# Designing a nanobody against a Caudoviricetes CYTH-like phosphatase

This site on a CYTH-like phosphatase from unclassified Caudoviricetes asked a nanobody to satisfy three kinds of chemistry at once: a basic patch, exposed hydrophobic side chains on a helix, and acidic residues alongside them. All structures and binding effects described here came from computation, not experiment.

Target sequence, possibly a single domain: MALEIERRWLIDLDKVPSGLISNENTVYIRQFYDKDKVRFRYQKNRTDNNVTCFKTIKTGEGLVRTENENIISVEIFLQKYEESSAPEMVIKERVKIPFHDVIIELDRFYYLGDLVIAEIEFPDEVSANNFTNIPDWFGKEITNEKGLSNYDLFVKINKE

Starting nanobody: QVQLQESGGGLVQAGGSLRLSCAASGRTLSDDILGWFRQAPGTEREFVAAILWDTTTAYYADSVKGRFTISIDKAKNTVYLQMNSLKPEDTAVYYCAADIRGRNRRGYAYWGQGTQVTVSS

Modelled complex:
């Protein structure tokens, strides 16, 4: 069980400076949630095609959340997918962009109206609250916004 | 966009073997999930086996574990179901299905037309 301290922003992809998005640091992600809101993630590194799967439980809202994450086998990921009746997954590509003393995780979602979200994870709440060097290409901060969590997006695509 | 075509069904005696094929066309597969499902008359369609294309990792329903093997030939863009030690209760129409990375996805959104397997006692 660990704390995750994270701020999030909407991004207009057209405003992202050229050259920041590349395949070198890109991870392909597919994920779904089971009936108990447990997240199962398939993650493939586009550079070396290495695959890692995760089982994750997050609790809490906003800036600080509790996270319990474990590596699982690809077989367990597939088992849980089939046991959940093969739901539509949230799919995104994540690129890591170094920026001063933080790393921006830029997520480009598939099939969600060209949704792009930037996330920055911080070591503690003080660091998060003191971070004021917001890139000028970042849009609205959505750290506390309802409806834009990965779980909210999952529910939305499976309801329609 | 993606078309799936099953073949290899037929009549076989109990204890026998069959191999089903499902050829995929329309795009190159990568991080996609391919599955076999079956449906007997008067029953709901049931899961048989699935395989994740890139890793070749498979998962099986309990009822077929140890008797059936799902596999792929990436060069032929084809998934197989090797069915051994067949029982009369395996009699069904077998469907190939795919969860393909694409627009308008609904889990297994792409389905073949099915191939009949009949196991006689």

Numbering runs sequentially along each chain and follows no antibody scheme. Each variant was made from the incumbent, the best design so far, and compared with it. Mutated residues are always the binder's.

## D31->S and A58->W

D31 in CDR1 formed salt bridges with target K44 and R46 and touched Y28, R30 and Y42; A58 in CDR2 grazed E75 and L78. The variant was predicted to bind far more weakly. It had no reliable pose, and either lost charge or added bulk could have been responsible.

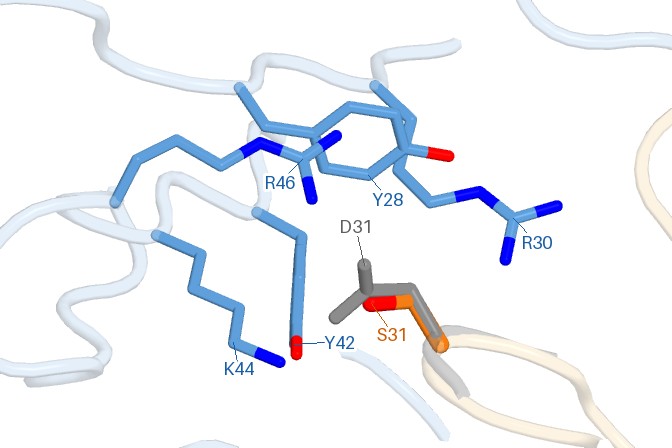
D31->S near target Y28, R30, Y42, K44 and R46, with the old side chain gray, the new one orange and target residues blue. Each close-up shows one of several predicted models, with close polar atoms joined by dashes; a bond that most other predictions lack is treated as absent in the text.

## I33->W

I33 in CDR1 rested against L78 and Y81 on the target helix. Tryptophan was expected to hurt binding severely. No dependable complex emerged, suggesting that the indole ring was too large for this space.

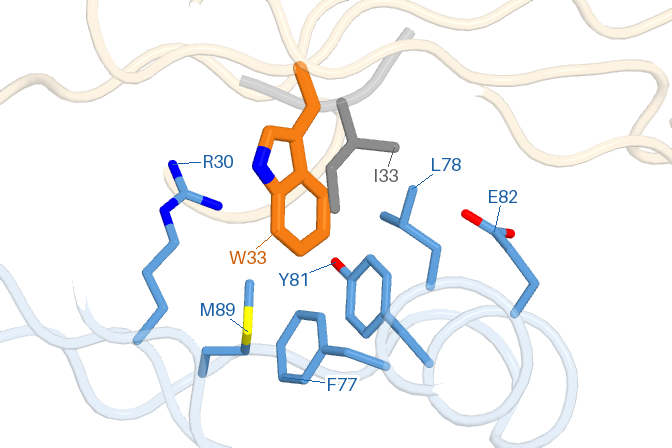
I33->W beside target F77, L78 and Y81.

## T55->V and T57->S

In CDR2, T55 touched target V51 and V74, and T57 touched V74 and E75. The pair was predicted to boost binding and became the incumbent. V55 kept the same partners, S57 retained only V74, and binder L52 and Y59 gained target V74 and E75, respectively. Replacing a hydroxyl with a methyl at 55 plausibly suited the neighboring valines, though neither mutation was tried alone.

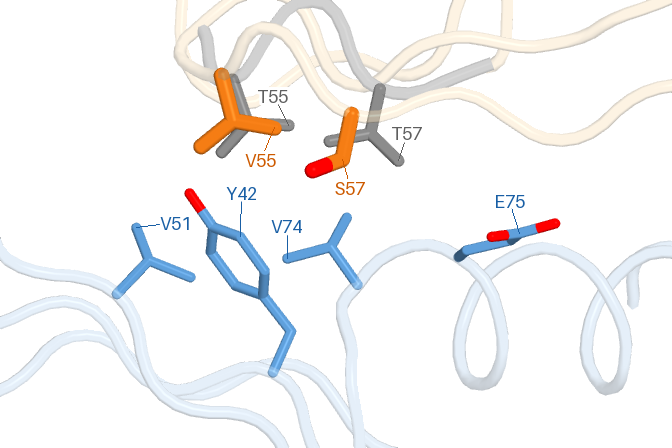
T55->V and T57->S with target Y42, V51, V74 and E75.

## Y59->N

Y59 in CDR2 lay along the target helix, over E75, L78, Q79 and E82. Asparagine was predicted to diminish binding sharply. It reached only L78 and Q79, and binder L52 lost target V74. The short amide apparently could not replace the ring's broad surface.

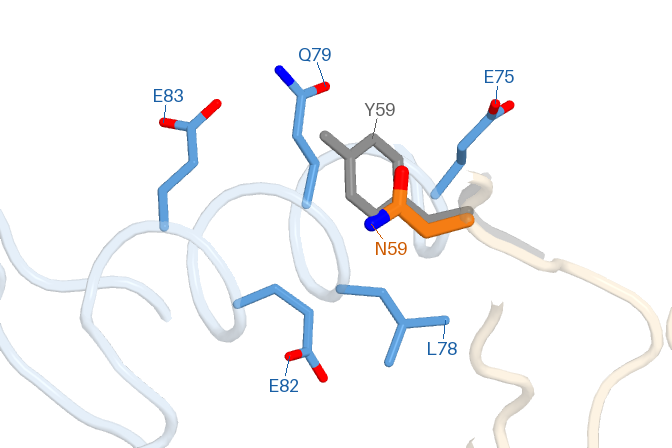
Y59->N against target E75, L78, Q79 and E82.

## R105->F

R105 in CDR3 made a backbone hydrogen bond with target E88. Predicted binding was essentially unchanged, so the incumbent stayed. F105 merely brushed E88, which suggested that this position contributed little.

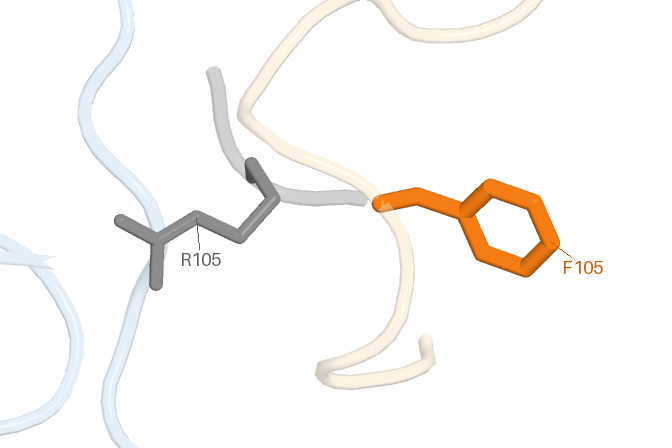
R105->F, with the old binder overlaid on the new pose and no target residue close enough to draw.

## Y108->W

Y108 in CDR3 sat against target Y81, E82 and A86 and hydrogen-bonded to E82. Tryptophan was expected neither to help nor to hurt, and was not kept. It held Y81 and A86 but released E82. Binder R101 gained target Y111, while binder D31 lost its hydrogen bond to Y42. Another large aromatic seemed sufficient, even without the hydroxyl.

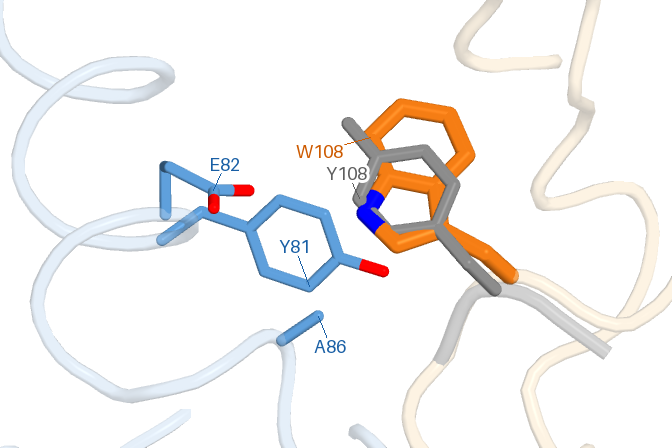
Y108->W next to target Y81, E82 and A86.

## I51->M and L52->F

In CDR2, I51 hardly reached target L78, whereas L52 nestled against Y42, V74 and L78. This variant was predicted to bind more tightly and took over as incumbent. M51 stayed marginal, but F52 added R30 and F77 to the leucine's partners. Binder D99 gained a backbone hydrogen bond with target R30, and D31 lost its bond to Y42. The ring probably filled the space between strand and helix better, although its effect was not isolated.

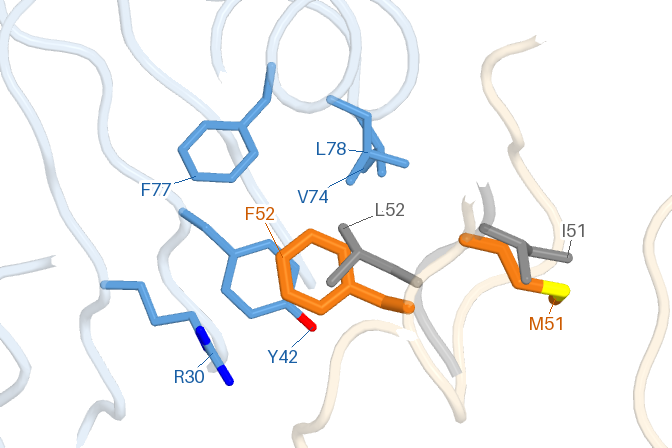
I51->M and L52->F with target R30, Y42, V74, F77 and L78.

## F52->V and D99->M

F52 spanned target R30, Y42, V74, F77 and L78; D99 in CDR3 paired with R30 and hydrogen-bonded to Y81. A large loss of binding was predicted. V52 retained only Y42 and L78, while M99 touched Y81 and M89 without the polar bonds. Poorer filling, the missing salt bridge or both could explain it.

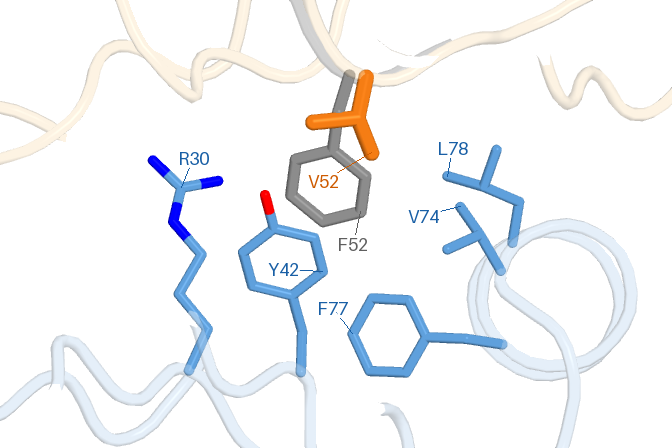
F52->V among target R30, Y42, V74, F77 and L78.

## D31->E and I33->T

D31 bridged to target K44 and R46 and touched Y28 and R30; I33 leaned on R30, L78 and Y81. Together the mutations were expected to hurt greatly. E31 preserved both salt bridges but lost Y28, and T33 only skimmed R30 and L78. Keeping the charge was evidently insufficient, perhaps because hydrophobic packing at 33 had thinned.

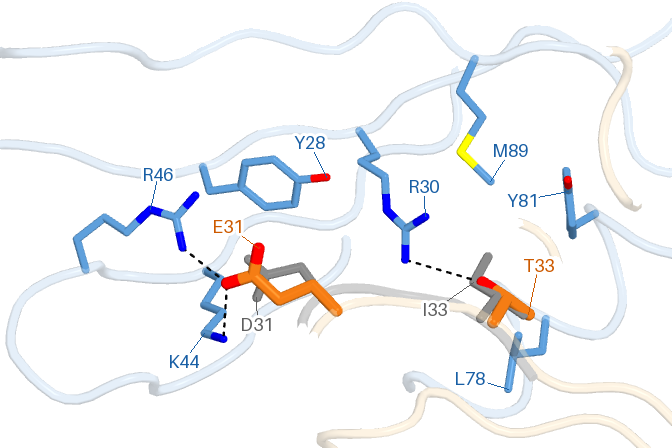
D31->E and I33->T near target Y28, R30, K44, R46, L78 and Y81.

## R101->G

R101 in CDR3 made only glancing contact with target Y28, R30 and Y110. Glycine was predicted to boost binding and was carried forward. Its backbone hydrogen-bonded to Y28, and binder R106 gained a salt bridge with target E88. Removing a bulky positive side chain near R30 may have let the loop settle closer.

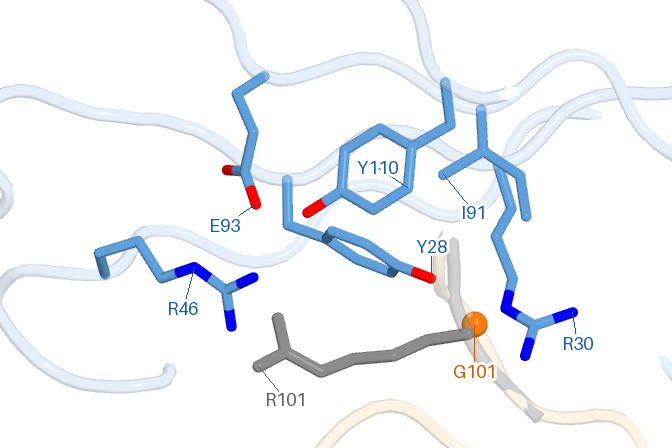
R101->G near target Y28, R30, I91 and Y110.

## V55->T and G101->R

V55 contacted target Y42 and V74, and G101 had its backbone bond to Y28. Restoring both original residues was predicted to diminish binding, so the incumbent stood. T55 kept only V74, R101 made loose contacts, and the salt bridge from binder R106 to target E88 disappeared. New backbone bonds to target A86 and E88 apparently did not compensate.

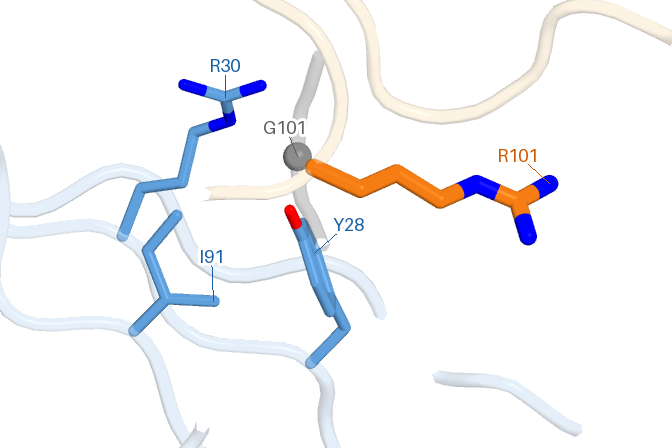
G101->R beside target Y28, R30 and I91.

## Y59->E and Y108->F

Y59 covered target E75, L78, Q79 and E82, while Y108 touched Y81 and A86 and hydrogen-bonded to E82. The variant was predicted to bind much more weakly. Both new residues lost E82, and E59 also lost E75. Since tryptophan had been tolerated at 108 without that hydrogen bond, the likelier cause was replacing the ring at 59 with an acid among acids.

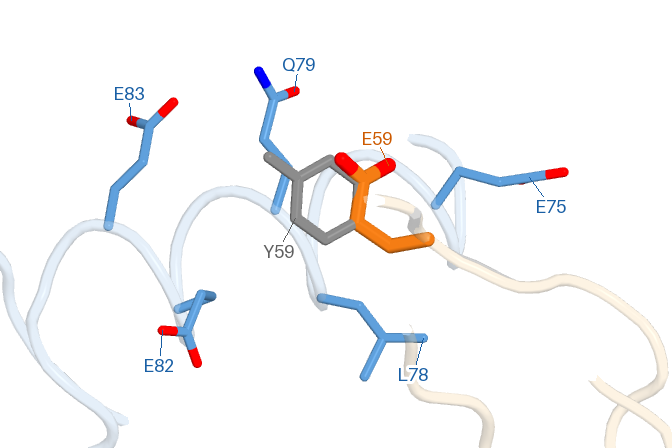
Y59->E against target E75, L78, Q79 and E82.

## R103->D

R103 in CDR3 lightly brushed target Y110 and Y111. Reversing its charge left predicted binding about level, and the mutation was not adopted. D103 had no persistent partner, consistent with a peripheral position.

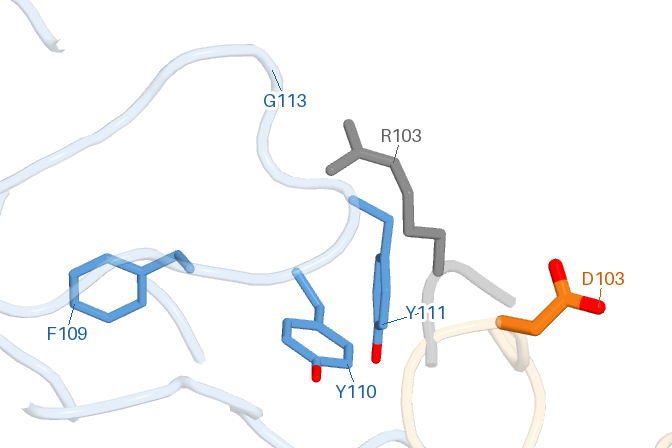
R103->D near target F109, Y110, Y111 and G113.

## D54->G and Y108->R

D54 in CDR2 formed a salt bridge with target K44, and Y108 engaged Y81, E82 and A86. The combination was expected to hurt badly. The binder shifted, G54 made no lasting contact, and R108 only grazed S85, A86 and E88. New backbone bonds from CDR3 seemingly could not offset losing an acid and an aromatic together.

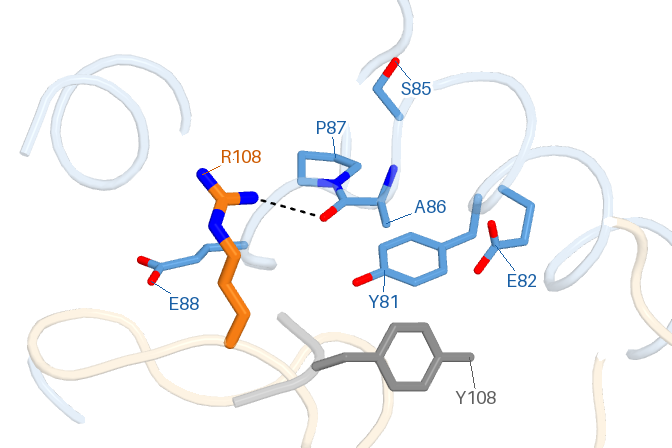
Y108->R with target Y81, E82, S85, A86 and E88.

## S30->F and R105->T

S30 in CDR1 scarcely touched target K44, and R105 lay loosely by E88 and Y111. Predicted binding fell steeply. No trustworthy pose remained, and the slight original contacts did not explain why. Position 105 had already tolerated one mutation, making crowding by F30 a tentative suspect.

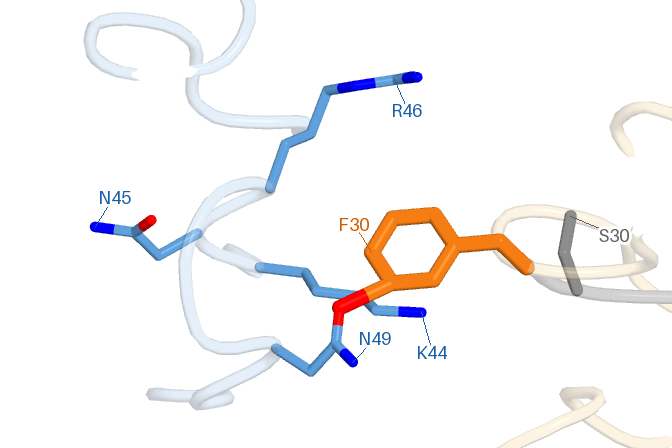
S30->F near target K44, N45, R46 and N49.

## F52->W and Y108->N

F52 sat among target R30, Y42, V74, F77 and L78, and Y108 against Y81, E82 and A86. This pair was predicted to bind far more weakly. The complex could not be placed with confidence. Tryptophan may have overfilled one site, or asparagine left the other uncovered.

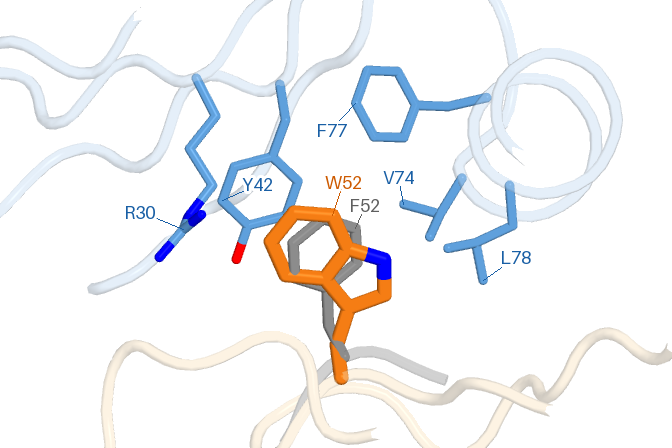
F52->W among target R30, Y42, V74, F77 and L78.

## The final design

The best design carried I51->M, L52->F, T55->V, T57->S and R101->G. It had a confidently modelled interface and was predicted to bind far more tightly than the start.

Final nanobody: QVQLQESGGGLVQAGGSLRLSCAASGRTLSDDILGWFRQAPGTEREFVAAMFWDVTSAYYADSVKGRFTISIDKAKNTVYLQMNSLKPEDTAVYYCAADIGGRNRRGYAYWGQGTQVTVSS

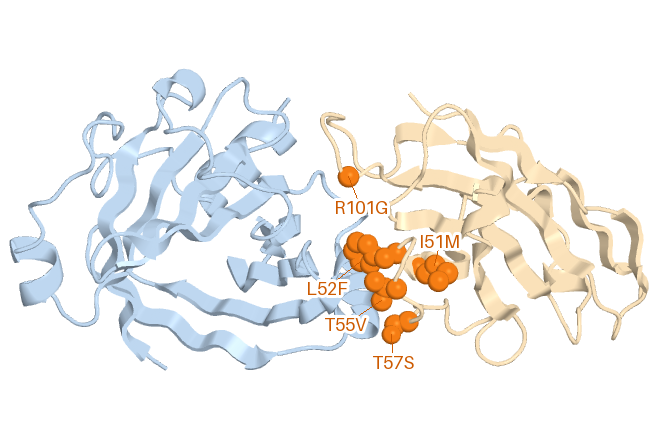
The final complex, with the target pale blue, the binder pale orange and side chains differing from the start as orange spheres.

## What this target wants

The predictions favored well-fitted hydrophobic side chains around target Y42, V74, F77, L78 and Y81: isoleucine at binder position 33, phenylalanine at 52 and valine at 55. They also favored tyrosine along the helix at 59, tyrosine or tryptophan at 108, and glycine over arginine at 101. The best design kept aspartates at 31, 54 and 99 facing target K44, R46 and R30, though none was mutated alone. Binder positions 103 and 105 appeared to offer little gain.

The predictions argued against tryptophan at 33 and short polar or acidic residues at 59. On the weaker evidence of paired mutations, they also disfavored removing those aspartates, moving to valine or tryptophan at 52, giving up the aromatic at 108, and adding bulk at 30 or 58.